# Side-chain replacements in a nanobody against a HicB family antitoxin

Our starting design is a 120-residue nanobody, modelled against a type II toxin-antitoxin system HicB family antitoxin from Nitrososphaerota. Its first two binding loops, CDR1 and CDR2, join part of the framework in facing a helical stretch of the target, while the third loop, CDR3, reaches both that surface and a neighbouring strand. All structures and binding outcomes here are computed rather than measured.

Target sequence: MQPSTVSKKTYQVILDKDENGMIFARCDELHANAEGKTEAEAKNNIKEAIELMVDHLNKDKSFSLKFVHKY

Starting design: EVQLVESGGGVVQPGGSLRLSCAASGFTLSDYQMYWYRQAAGIERELIARIHSTGSTGYVDSVKGRFTISRDNSENTMYLQMNSLRAEDTGLYYCAKWNEDDDFEFRRIWGQGTLVTVSS

Computed backbone of the complex, before any changes:
């Protein structure tokens, strides 16, 4: 068995805020979206959504998130 | 040292019930999305149920209405109540989580599995 190459997948997550202060998080690569009243809530919610998408694609791979703030 | 230890598997007749446990150590179970998977001989592990950190739950269609995921935060333990068991439910049952090692870097942590055999 050939060892895994260092291929940890990094998913970019865009954080944006609407006029009412609601935080929206999206990962366009995985078509995942979430929201929260705080940045921490939105980050946790998008993380849990991405976990499910990564699990569906390949349940043993590690991954990382990179947050990009638009606000 | 994050650990997950499953228990509660056994041999049961079709239509029977079992309750599986997933004892967690090294982390607070209720802070994380937790998962139950199963693996029949010769196939890949399949997700069957999950519980969000908020407590909301989700199930695959094949177990919906028969299986219930829950947790007891005072015992740091997750459960899977399995009712109306069928032969196709036979397999190794695993609990799992995504573990954050460093700033938003995640790897999968599995328990060792507990065997459920449904046979007539």

Residues are numbered sequentially along each chain, not by an antibody scheme. Each step alters the baseline, meaning the best design so far, and is judged against it.

1. Problem: Binder S53, in CDR2, hydrogen-bonds to target N44 and E48. F104, in CDR3, rests against target F67 and shares a backbone hydrogen bond with L65. Up, down or flat: where do S53G and F104R together send predicted binding? Solution: Down, sharply. The variant has no reliable placement on the target. Glycine removes a hydrogen-bonding hydroxyl and arginine brings charge to a hydrophobic contact, so either could be responsible.

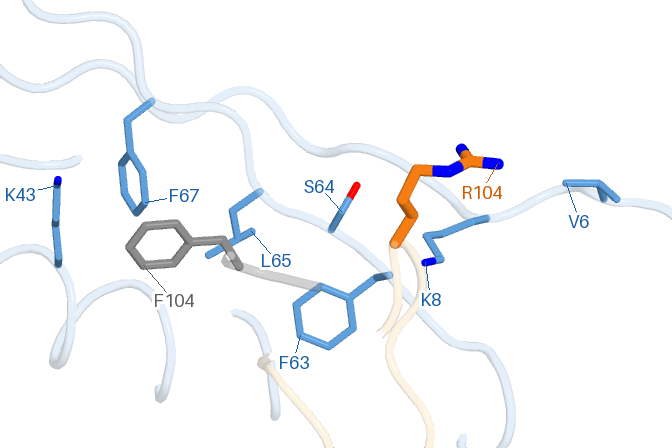
F104R overlaid on the baseline pose near target L65 and F67, with the old side chain gray, the new one orange and target residues blue. These views use one predicted model apiece and draw its polar contacts as dashes; the text follows the consensus of the predictions, so the two can differ.

2. Problem: Binder R108, in CDR3, forms a salt bridge with target D55. Would R108F tighten or loosen the modelled grip? Solution: Loosen it greatly, leaving no trustworthy pose. Phenylalanine cannot pair with a carboxylate, which suggests that the positive charge matters.

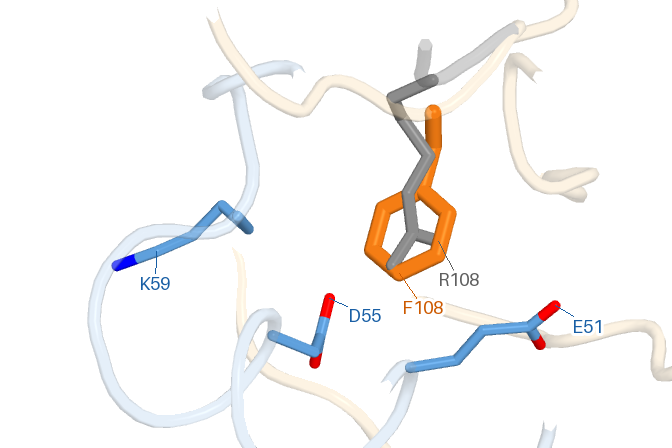
R108F overlaid on the baseline pose near target E51, D55 and K59.

3. Problem: Binder F106, in CDR3, nestles against target K47, F63 and L65, and its backbone hydrogen-bonds to that of F63. Does F106R cost us any predicted binding? Solution: Yes, a great deal, and the docking becomes uncertain. A charged group probably suits this largely nonpolar patch poorly, especially beside a lysine.

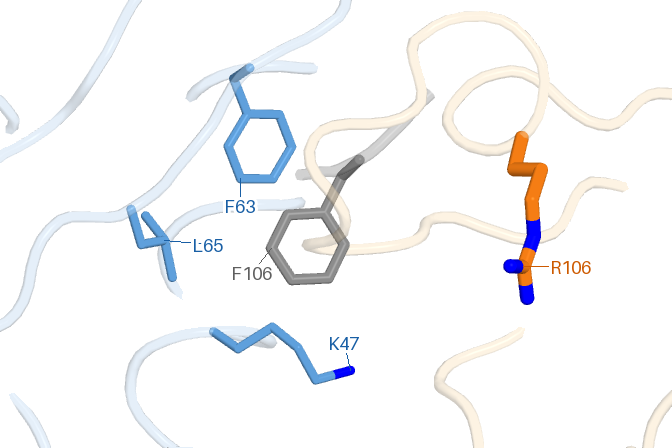
F106R overlaid on the baseline pose near target K47, F63 and L65.

4. Problem: F106Q puts a neutral amide in place of the same binder ring, which meets target K47, F63 and L65. Is predicted binding up, down or flat? Solution: Far down, with no dependable pose. Since glutamine is uncharged, losing the hydrophobic ring looks like the trouble common to both replacements.

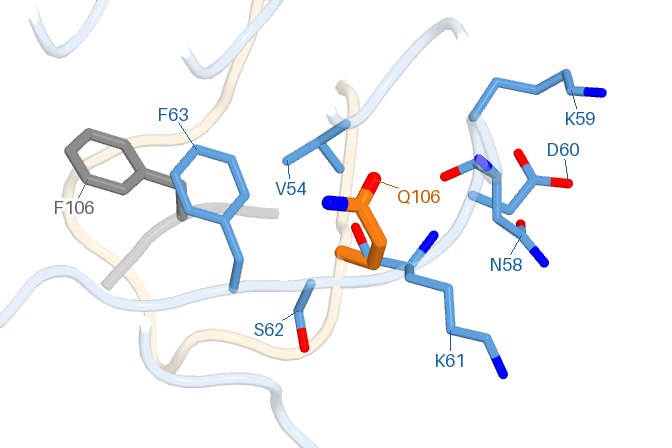
F106Q overlaid on the baseline pose, with target V54, K61 and F63.

5. Problem: In CDR3, binder E105 makes a salt bridge with target K8 and touches S64, while binder R108 pairs with target D55. Would E105D with R108A tighten or loosen the predicted grip? Solution: Loosen it severely, and no clear arrangement emerges. Alanine deletes one charge pair and the shorter aspartate may strain the other, but we cannot separate their effects.

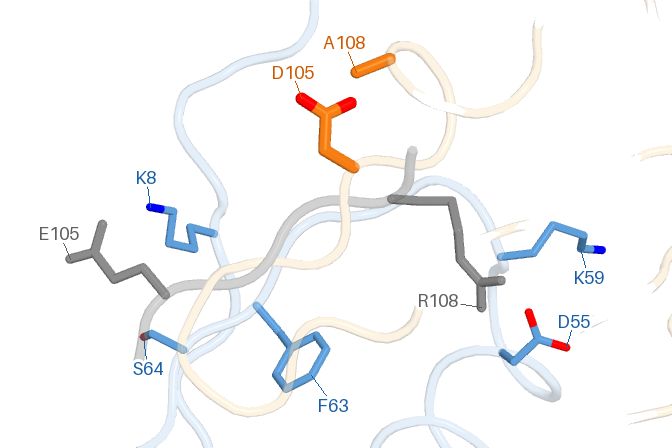
E105D and R108A overlaid on the baseline pose near target K8, D55 and S64.

6. Problem: Binder Q33, in CDR1, lies against target E48 and hydrogen-bonds to its backbone and to E51. Binder R50, in CDR2, leans on target L52. Do Q33H and R50F together cost us any computed binding? Solution: Yes, binding is plainly weaker, and the new contacts are uncertain. Histidine may miss glutamine's hydrogen bonds, or phenylalanine may fit less well than the flexible arginine.

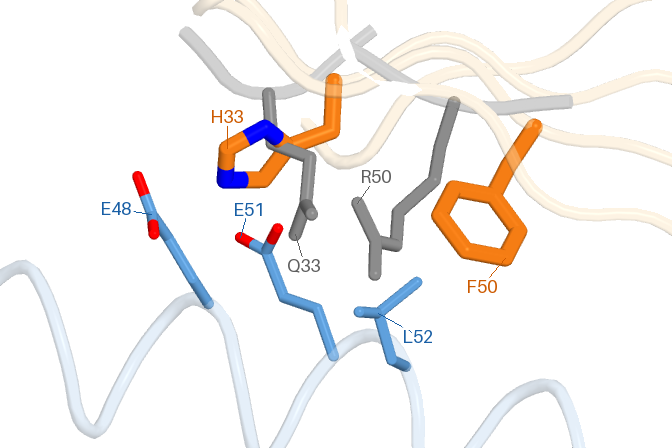
Q33H and R50F with target E48, E51 and L52.

7. Problem: Now take Q33Y alone, replacing the binder glutamine that bonds to target E48 and E51. Does predicted binding go up, down or stay flat? Solution: Down by a wide margin, without a credible pose. Tyrosine is probably too bulky to reproduce the amide's close fit against the helix.

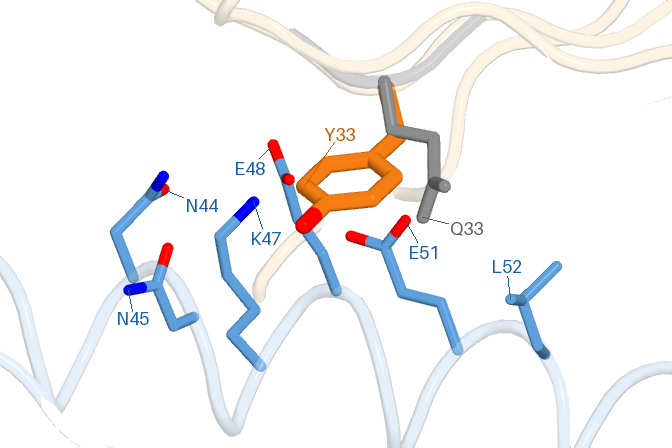
Q33Y overlaid on the baseline pose near target E48, E51 and L52.

8. Problem: Binder Y35, in CDR1, hydrogen-bonds to target E51, and binder E105 contacts target K8 and S64. Would Y35L with E105D tighten or loosen the modelled hold? Solution: Loosen it greatly, leaving the placement unresolved. Leucine cannot supply tyrosine's hydrogen bond, a plausible cause, although the aspartate may contribute.

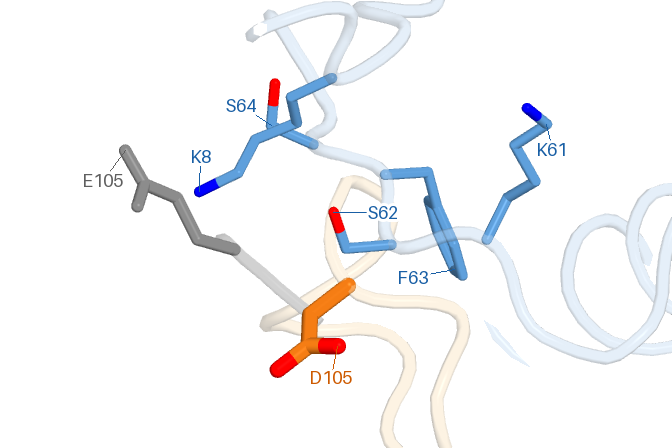
E105D overlaid on the baseline pose near target K8 and S64.

9. Problem: Binder F104 touches target F67 and pairs with the backbone of L65. Does F104E cost anything in expected binding? Solution: Yes, the loss is large, and no pose can be trusted. A carboxylate may be expensive to strip of water beside these hydrophobic residues.

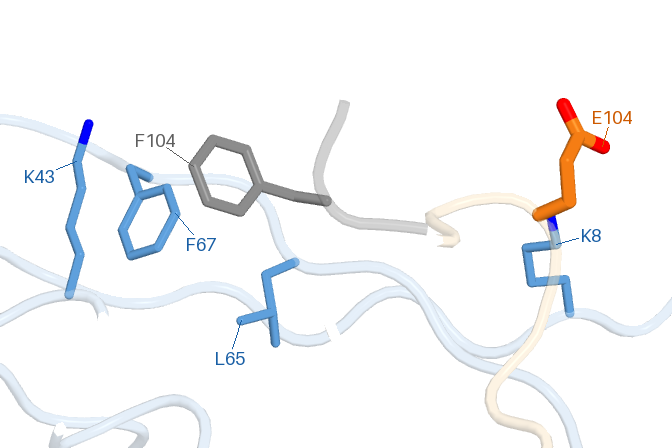
F104E overlaid on the baseline pose near target K43, L65 and F67.

10. Problem: E105V puts a small hydrophobic residue where the binder has a salt bridge to target K8 and a contact with S64. Up, down or flat for predicted binding? Solution: Up, and E105V enters the baseline. Valine keeps the S64 contact, while binder W98 gains packing against target S62 and binder R108 against target D55. Valine favors an extended backbone, so it may steady CDR3 along the target strand enough to outweigh the lost salt bridge.

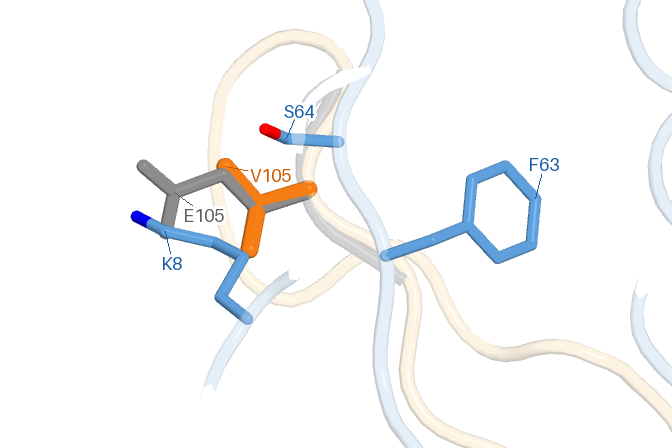
E105V with target K8, F63 and S64.

11. Problem: Binder R107, in CDR3, only grazes target S62. Would R107S tighten or loosen the computed grip? Solution: Loosen it drastically, with no settled pose. So faint a contact does not explain the loss; an effect on the loop's shape is one possibility.

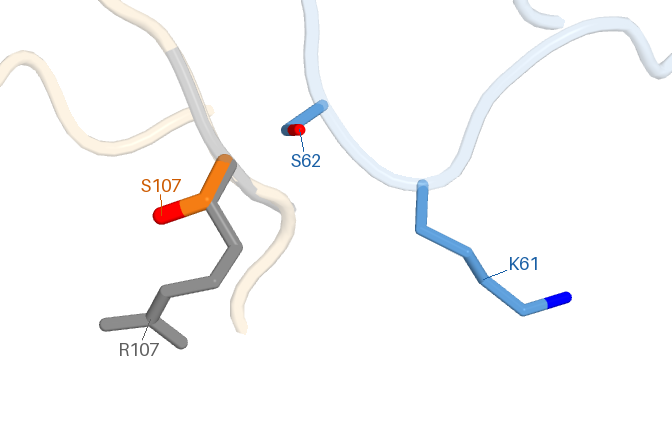
R107S with target K61 and S62.

12. Problem: Binder H52, in CDR2, hydrogen-bonds to target E48. Does H52S cost us any predicted binding? Solution: No, it gains a great deal, and H52S joins E105V in the baseline. Serine scarcely reaches E48. Binder framework residue L47 now rests on target D55, while binder R108 loses its packing there but keeps the salt bridge. The smaller side chain may let the nanobody settle more comfortably against the helix.

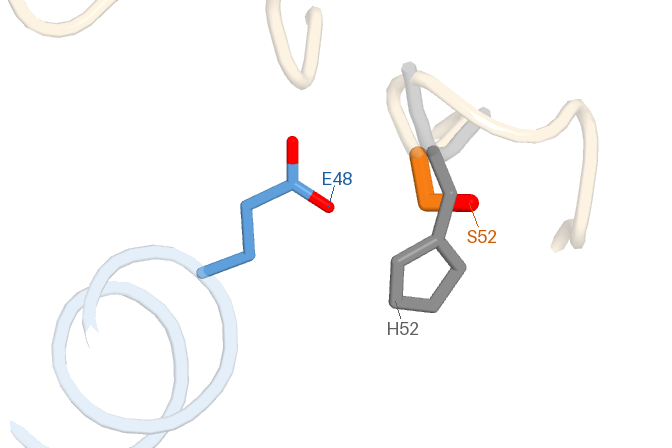
H52S with target E48.

13. Problem: Binder V105 sits against target S64. Does V105Y move predicted binding up, down or not at all? Solution: Steeply down, and the complex is no longer reliably modelled. Tyrosine may be too large for a place that accepts glutamate and prefers valine.

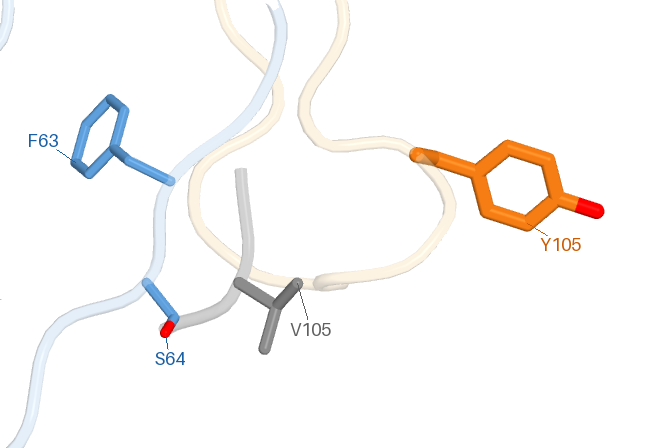
V105Y overlaid on the baseline pose near target F63 and S64.

14. Problem: Binder W98, in CDR3, contacts target E51, V54, K61, S62 and F63. Would W98R tighten or loosen the predicted hold? Solution: Loosen it greatly, with no convincing placement. Although E51 offers an opposite charge, arginine probably cannot replace a broad ring that spans helix and strand.

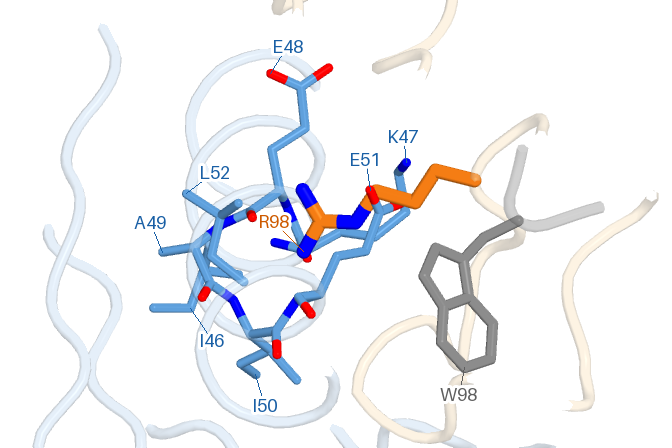
W98R overlaid on the baseline pose, with target K47, I50 and E51.

15. Problem: Binder F106 still lies against target K47, F63 and L65. Does F106T, which brings in a strand-favoring residue, cost us any modelled binding? Solution: Yes, heavily, and the pose is indeterminate. Threonine is likely too small and polar to cover this patch, whatever its backbone preference.

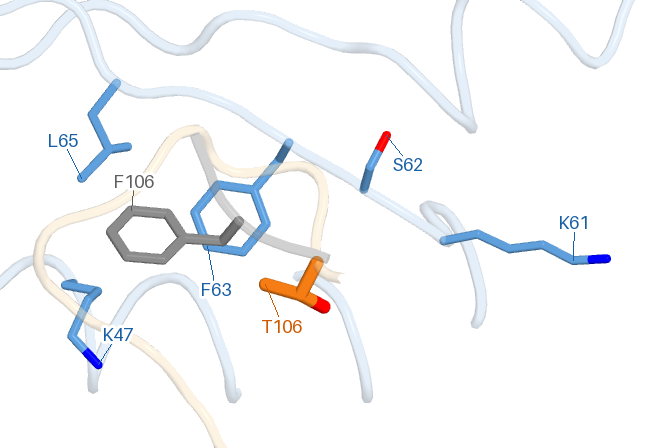
F106T overlaid on the baseline pose near target K47, F63 and L65.

16. Problem: In the current baseline, binder F104 contacts target K43, L65 and F67 and keeps its backbone bond to L65. Binder R107 just brushes target K61 and S62. Up, down or flat: what do F104G and R107Y together do to predicted binding? Solution: Up, and both are carried forward. G104 only skims target F63 and S64, while Y107 settles against target P3. Binder W98 loses its packing on target S62, as does binder V105 on target S64. The tyrosine contact, glycine's flexibility or both may repay these losses, but neither replacement is tested alone.

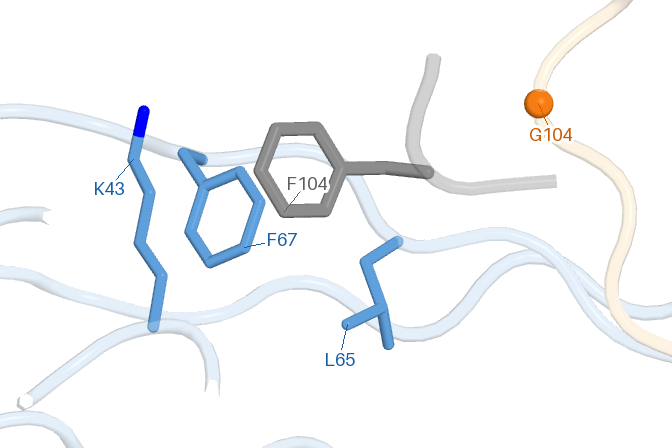
F104G with target K43, L65 and F67.

17. Problem: Binder R108 retains its salt bridge to target D55. Would R108Y tighten or loosen the expected grip? Solution: Loosen it markedly, leaving no reliable pose. Tyrosine can donate a hydrogen bond, but like phenylalanine it lacks the charge that D55 appears to need.

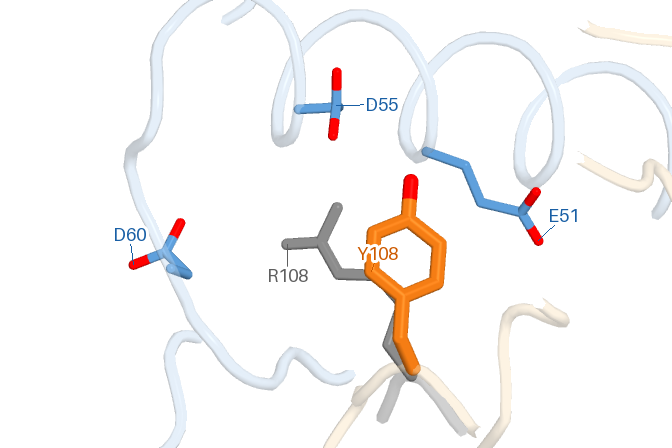
R108Y overlaid on the baseline pose near target E51, D55 and D60.

18. Problem: Binder Y35 bonds to target E51, and binder F106 covers target K47, F63 and L65. Do Y35E and F106H together cost any predicted binding? Solution: Yes, a large amount, and the contacts cannot be assigned. Glutamate may repel E51, and histidine is smaller and more polar than phenylalanine. Either could account for the result.

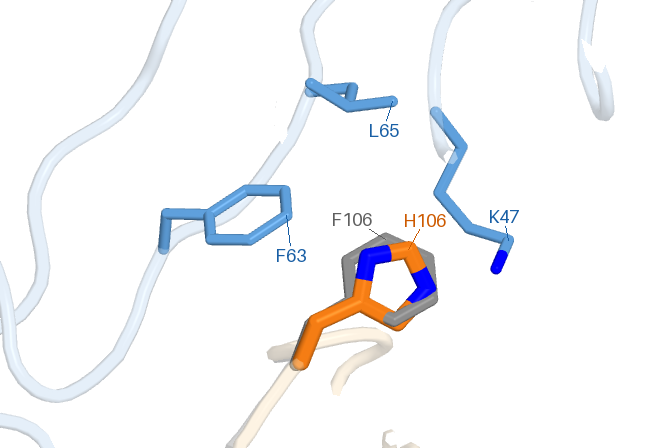
F106H overlaid on the baseline pose near target K47, F63 and L65.

The best design of the series carries H52S, F104G, E105V and R107Y. It is predicted to bind far better than the start, with a confidently modelled interface.

Final design: EVQLVESGGGVVQPGGSLRLSCAASGFTLSDYQMYWYRQAAGIERELIARISSTGSTGYVDSVKGRFTISRDNSENTMYLQMNSLRAEDTGLYYCAKWNEDDDGVFYRIWGQGTLVTVSS

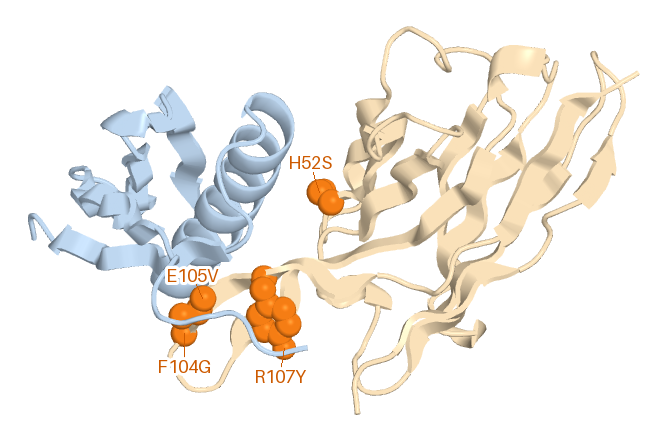
The whole final complex, with the target pale blue, the binder pale orange and side chains that differ from the start as orange spheres.

What, then, does this target want? Along its acidic helical face, the predictions favor hydrogen-bond donors and a positive charge: binder Q33 and Y35 for target E51, Q33 and S53 for target E48, and Y37 and R108 for target D55. Toward the strand, they favor large hydrophobic rings at binder W98 and F106, with the backbone of F106 paired to target F63. Single replacements support Q33, W98, F106 and R108 directly; the case for the others rests on contacts or paired replacements.

Around this core, the predictions prefer a small serine at binder position 52, a compact valine at 105, and glycine at 104 together with tyrosine at 107. They argue against polar or charged substitutes for the two core rings, aromatic residues at 33 or 108, glutamate at 104, tyrosine at 105 and serine at 107.